The starting design was a helical minibinder of 87 residues, modelled with its first and third helices lying against a largely helical patch of its target, a putative AraC-family transcriptional regulator from Gammaproteobacteria. All the structures and outcomes I'll describe were computed, and none has been checked at the bench.

The target sequence: MTASLIQAGHFHAATSQPLRNVLIYAPTIIWVAQGEKRLWWHEETLNYTESDWLVSPASHYLTFVNEPTQLPFHSRTLTFLTPPPSDWVIESEQQKDNNTMRIKVTPTLAFCFETLFEMANSGLTREAQKQFLYGFYAELKQAGALHKLFPHQTTEIKEKLAQYLNVNPGHDHKVETVAEHFFMSRATLNRKLAAENTTFRQVLTNVRMVYALGLMQQSRSQLSVALSCGYQSETRFANRFKQTFGITPKEYVRTL

The starting binder: DPEEVQRMLAFLKGMAQAFLPNLLQQVSSVPGDDELDALLREAAEAVSRLMSVKPPDSFEEVRRWRTRLLRLFFRAAAELREAQRRR

In silico complex, binder last:
Amino acid sequence: MTASLIQAGHFHAATSQPLRNVLIYAPTIIWVAQGEKRLWWHEETLNYTESDWLVSPASHYLTFVNEPTQLPFHSRTLTFLTPPPSDWVIESEQQKDNNTMRIKVTPTLAFCFETLFEMANSGLTREAQKQFLYGFYAELKQAGALHKLFPHQTTEIKEKLAQYLNVNPGHDHKVETVAEHFFMSRATLNRKLAAENTTFRQVLTNVRMVYALGLMQQSRSQLSVALSCGYQSETRFANRFKQTFGITPKEYVRTL
Amino acid sequence: DPEEVQRMLAFLKGMAQAFLPNLLQQVSSVPGDDELDALLREAAEAVSRLMSVKPPDSFEEVRRWRTRLLRLFFRAAAELREAQRRR
């Protein structure tokens, strides 16, 4: 099993597609190609089309609606599983850009995104992928935007946990085994997560539900998706999906 | 915008200069393979030509270079992974 440096996603909607509480488990760029994404964020409504990226650091939960126009909604995502050098983030912050959820798309940034999007799952070695990735981080730093994805603050344990679980979301993860991976007891891991206002089970559930969104874009059967997410029952999967996102899996599939 | 074209080209040149030597270093650890060798020679020739490219008038010319290089790099990397698996 080879850990990816980035993950690329492709999302579409033929009708209005509202989703609540979508976990950003690692820093993510979302680029709308067609239609509009409307995000509710800190008492504001933010709209995204092709001219600006929606950007988020890890551990945010996004509530949004994807709206088609005359044509279906389409977006692409890049999720970054390998951070830049920390001094590059500090340098980026010197430029005092206060818009934390948005990057204006320039031709150079578009070119870099497209290159990384094609590179994802390309069969390149990790070392080779890193060269593409660091080139993009350098361009984001030059644009004063790198810190919008990678704030220089200490990474929370819930973020590390979500990224660890995302390697194989459907696996039967035991808290004891995962805690050992982080060099701590189960009790210590649970205590640290509680201090961050979450639990092991809650993080695992959210990782699995976000994984399900991507799988369902691929026209897979709902039983197949449920099994891939570690659920033996479609009913339990569907209930958790609705509880998480505010719509059922069937309602989500109807928007596709 | 000539500055954007120049930055796009510089990004592509920098990536290619870092990628090809990294790939060639890994090839030394696997048995010879005629298809892999041919792809590596083709990639090296493409990178060599890229390094002498002057900023063109259009983004599309830089995008065509990207398409060509990524195709060669992805094919070579896939063949290398297959050779490593058979080892």

On the binder's first helix, E4, R7 and M8 gathered around the target's T108. The binder's M8, F11 and L12 met the target's F111, and farther along, its M15, A18 and F19 covered the stretch from target L124 to F132. From the third helix, binder V62, R63 and R66 also closed on target F111, while binder L70 and F74 lay against target E118 and its surroundings. A script chose the edits to the binder, and each round was compared with the best design so far, which I'll call the reference.

Round one was R7->G + L70->V, and my read of the prediction was a large loss in affinity. The binder's R7 had rested on target T108, and its L70 on target E118 and F132. The variant could not be placed with confidence, so I had no new contacts to inspect. Glycine removes a side chain and loosens a helix, while valine has less reach than leucine, so either edit could have been responsible.

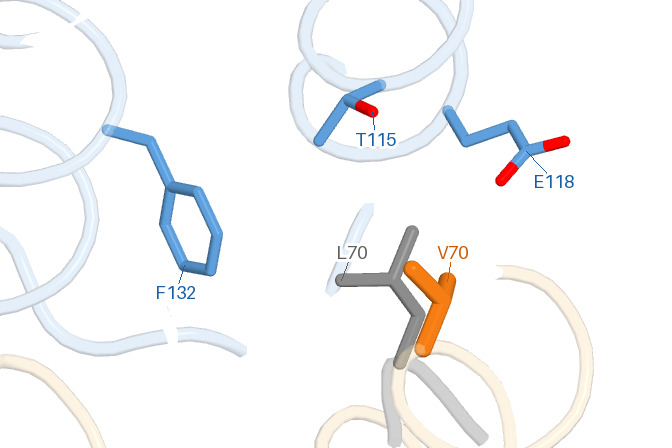
L70->V beside target T115, E118 and F132, with the old side chain in gray, the new one in orange and target residues in blue. Only one of the repeated predictions is pictured each time, with dashes for its possible hydrogen bonds; the description keeps to bonds found in a majority of the models.

In round two, M8->F + L70->I was predicted to be a strongly affinity-reducing change. The binder's M8 had fitted against target P107, T108 and F111, and again no reliable bound arrangement emerged. Both edits preserved hydrophobic character but changed shape, putting a rigid ring at position 8 and a branch near the backbone at position 70. I suspected poor fit, without being able to say at which site.

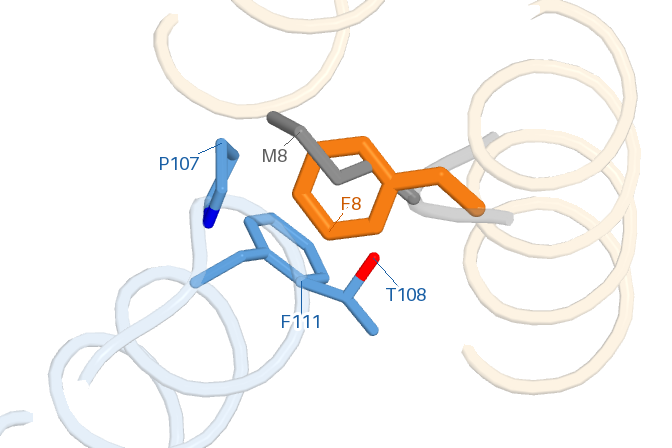
M8->F with target P107, T108 and F111.

Round three incorporated Q26->E, which was predicted to leave affinity about where it was. The binder's glutamine had only grazed T125, in a target loop, whereas the glutamate lay against it and formed a hydrogen bond. A carboxylate is a natural partner for a threonine hydroxyl, but at the edge of an interface, water may serve almost as well. The starting design remained the reference.

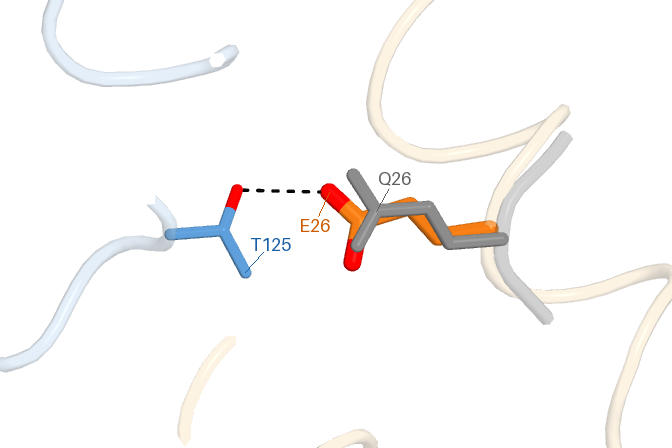
Q26->E next to target T125.

Round four brought E4->K + F74->M, and according to the prediction the binder became far worse at holding the target. Its E4 had touched target P107 and hydrogen-bonded to T108, and its F74 had spread across target E118, M119, S122 and L124. The model found no convincing placement for the variant. Lysine cannot accept hydrogen bonds as glutamate does, and methionine lacks a broad aromatic face, but the paired edits left those explanations entangled.

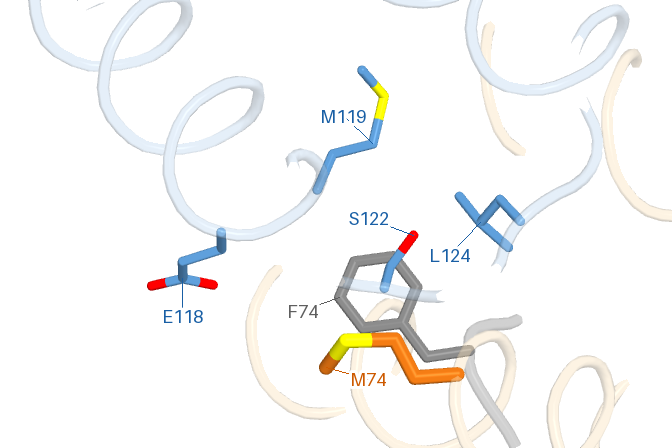
F74->M among target E118, M119, S122 and L124.

Round five tried E4->S + R7->G, and its predicted binding trailed the reference by a long way. Both binder residues had contacted target T108, and with both cut back, the binding position became uncertain. Stripping so much side chain from one end of the helix plausibly weakened its hold there. This variant was discarded too.

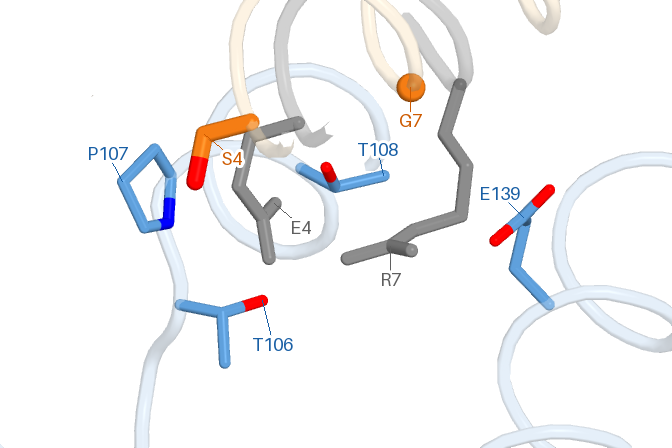
E4->S + R7->G near target T106, P107, T108 and E139.

Round six was G14->N + Q84->R, which I read from the model as a probable gain in affinity. Neither binder position made a lasting contact with the target, before or after, so the contacts did not explain the result. Replacing a glycine within a helix can steady it, and arginine added positive charge, but any such account was speculation. Both edits were carried into the new reference.

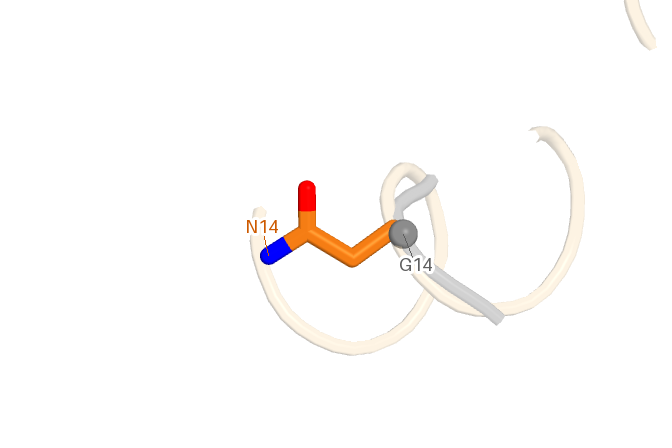
G14->N on the binder, with no target residue near enough to be drawn.

In round seven, A18->G + Q26->E came out as an affinity-enhancing change in the modelled complex. The binder's A18 had pressed on target Q131, and the glycine hardly reached it. Binder position 26, which had no persistent contact in this reference, now met target T125. Since Q26->E had been neutral on the starting design, it was tempting to credit extra room at position 18. However, the background had changed and A18->G was never tried alone. The pair went forward together, and this became the reference.

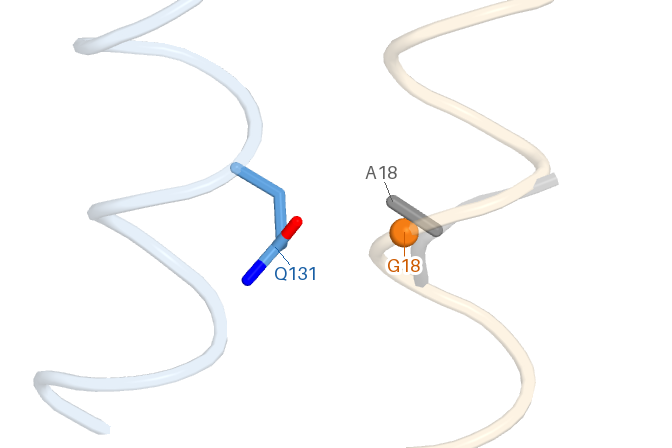
A18->G opposite target Q131.

Round eight incorporated M8->T alone, and it was predicted to reduce affinity sharply. The binder's methionine had packed against target P107, T108 and F111. Threonine still touched F111 and gained a hydrogen bond to T108, but it lost the packing on P107 and T108. I inferred that the site favored a long, adaptable nonpolar side chain, and that a new hydrogen bond was poor compensation for it.

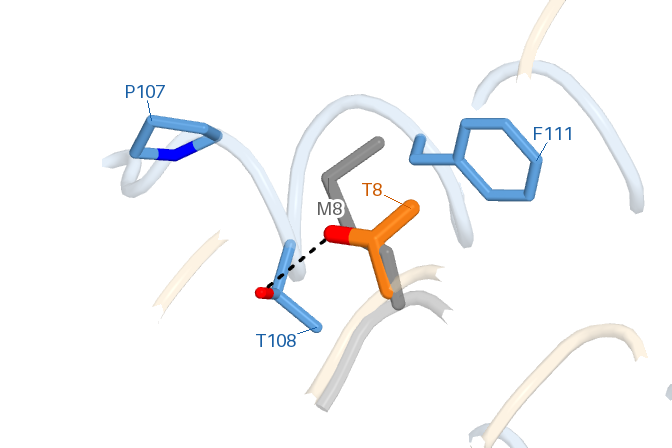
M8->T facing target P107, T108 and F111.

Round nine combined M8->F + F11->I, which according to the prediction left the binder much less able to hold the target. Besides disturbing position 8, this removed the binder ring that had lain across target F111, C112, T115 and G135. Glycine leaves space on a helix surface that a large side chain can fill, and isoleucine may have filled it less well. With no trustworthy model of the complex, and two edits at once, that remained a guess.

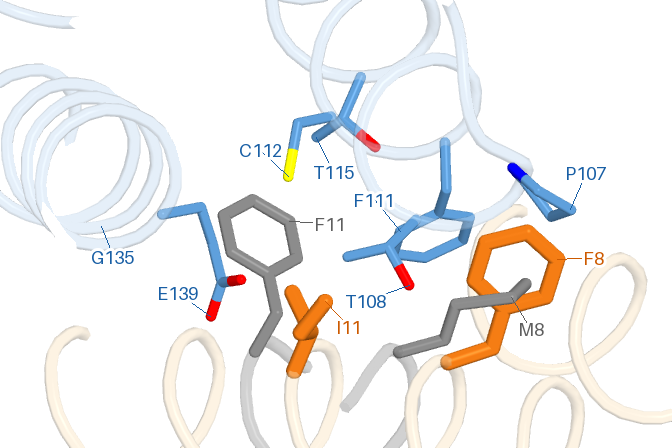
M8->F + F11->I with target P107, T108, F111, C112, T115, G135 and E139.

Round ten tested E4->Y, and its predicted binding resembled that of the reference. The binder's tyrosine gave up the glutamate's side-chain hydrogen bonds to target T108. It kept the bond made through its own backbone, stayed against target P107 and added packing on target T106. Apparently ring packing could stand in for the polar contacts here. With no clear gain, the reference kept E4.

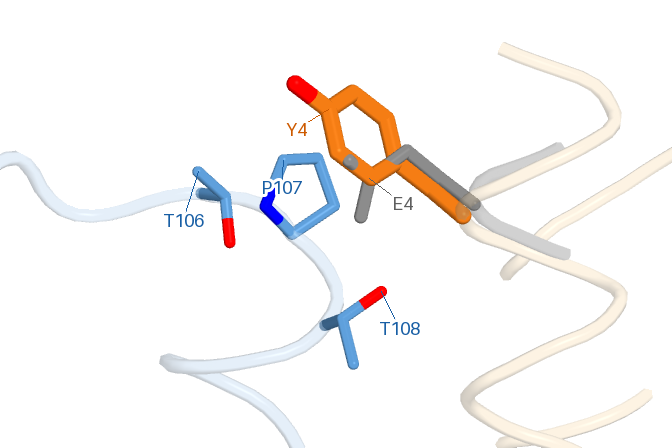
E4->Y alongside target T106, P107 and T108.

Round eleven paired E4->S + N22->R, and my read of the computed result was a steep loss in affinity. At binder position 4, serine still touched target P107, but the hydrogen bonds to T108 were gone, including the backbone one that tyrosine had preserved. At binder position 22, asparagine had brushed target E127 and Q131, while arginine brushed only Q131 and made no salt bridge with E127. The visible damage lay mostly at position 4, though the arginine may have contributed.

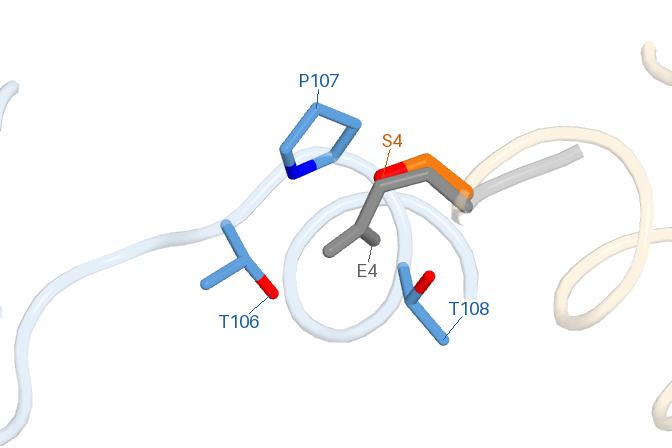
E4->S near target T106, P107 and T108.

In round twelve, M8->I + F59->V was a severely affinity-reducing change by the model's estimate. The binder's M8 and F59 had approached target P107 from different helices, and the variant had no well-defined way of sitting on the target. Swapping both for shorter, branched residues may have left that proline poorly covered, although I could not divide the effect between them.

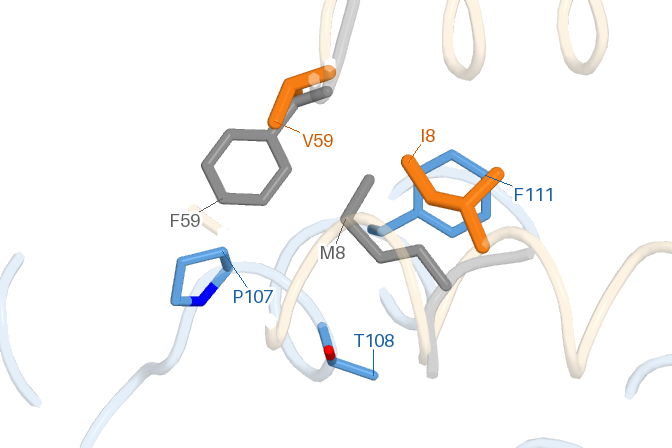
M8->I + F59->V, laid onto the earlier design's pose, with target P107, T108 and F111.

Round thirteen incorporated M15->Y, and the prediction had affinity falling a long way. The binder's methionine had sat against target F132, and tyrosine reached both F132 and Q131. Its surroundings shifted as well: binder F19 lost contact with F132, binder F11 gained it, and binder A77 met target L124. My inference was that the bulky ring disrupted a well-fitted hydrophobic cluster, so that touching more residues did not mean fitting them better.

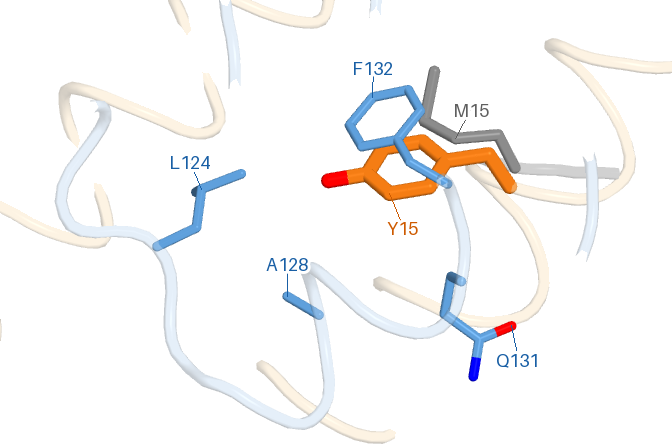
M15->Y amid target L124, A128, Q131 and F132.

Round fourteen joined E4->Y + M8->L, and according to the prediction the binder's hold on the target became far weaker. The model could not settle on a complex, so the fate of the old contacts with target P107, T108 and F111 was unclear. Because E4->Y alone had been neutral on this same reference, suspicion fell on the leucine or on the combination. Even this conservative replacement for methionine may have been the wrong shape.

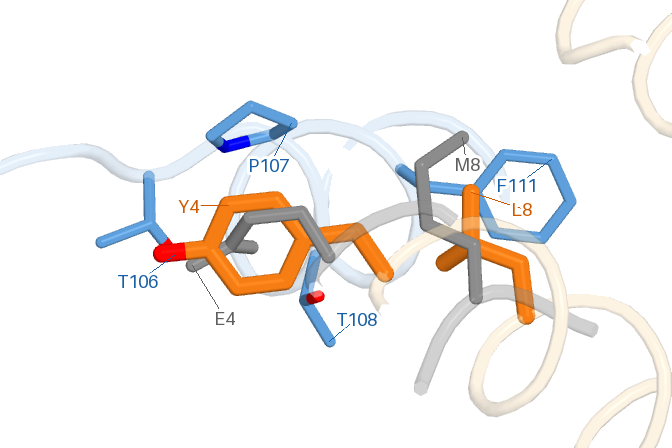
E4->Y + M8->L by target T106, P107, T108 and F111.

Round fifteen was R66->Y, and predicted binding fell far behind the reference. The binder's arginine had formed a salt bridge with target E114, hydrogen-bonded to target T115 and the backbone of F111, and packed along both F111 and T115. The tyrosine variant yielded no dependable bound structure. A neutral, rigid ring presumably could not replace a side chain that supplied reach, positive charge and hydrogen-bond donors together.

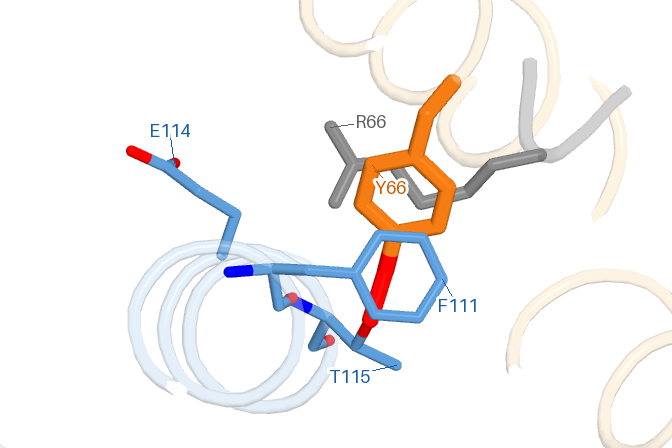
R66->Y with target F111, E114 and T115.

Round sixteen was N22->V, and I read the prediction as a gain in affinity. Where the binder's asparagine had only skimmed target E127 and Q131, valine settled against both and against A128. Glutamate and glutamine have nonpolar stretches beneath their polar tips, and together with the alanine, these probably offered a good seat for a compact hydrophobic group. This variant became the reference.

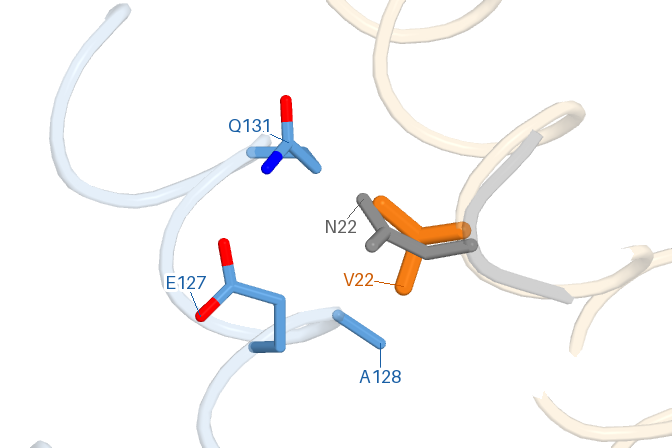
N22->V beside target E127, A128 and Q131.

That was the best design overall, carrying G14->N + A18->G + N22->V + Q26->E + Q84->R. It was predicted to bind far better than the start, and its interface was modelled with confidence. The original central contacts survived. In addition, binder F19 now reached target Q131, E26 hydrogen-bonded to target T125, and R81 hydrogen-bonded to the backbone of target S122 and G123.

The final binder: DPEEVQRMLAFLKNMAQGFLPVLLQEVSSVPGDDELDALLREAAEAVSRLMSVKPPDSFEEVRRWRTRLLRLFFRAAAELREARRRR

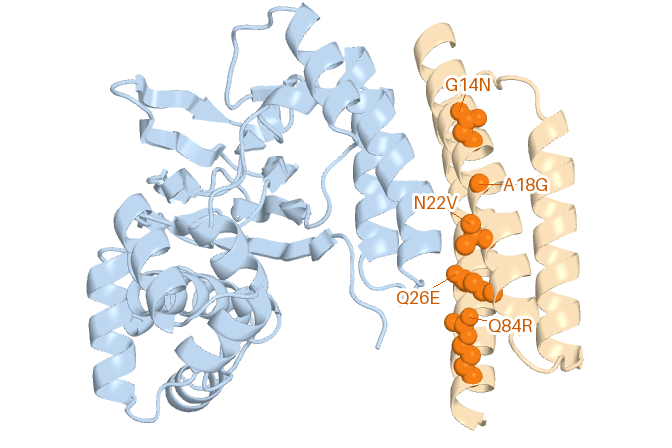
The whole final complex, with the target in pale blue, the binder in pale orange and side chains that differ from the start as orange spheres.

So what did this target want from a binder? The predictions favored closely fitted nonpolar side chains around its F111 and F132, together with a positive, hydrogen-bonding partner for its E114 and T115. The clearest evidence, from single edits, was for keeping the binder's flexible M8 and M15 and its charged R66. Binder R7, F11, F59, L70 and F74 also looked worth preserving, though they were only ever changed in pairs. Binder position 4 accepted glutamate or tyrosine, both of which kept a backbone hydrogen bond to target T108.

The predicted gains came outside that center, from a small hydrophobic residue at binder position 22 and from the paired edits at 14 and 84 and at 18 and 26. The predictions argued against trading packing for a hydrogen bond at position 8, forcing a ring into position 15, removing the arginine at 66, or assuming that one hydrophobic side chain could stand in for another.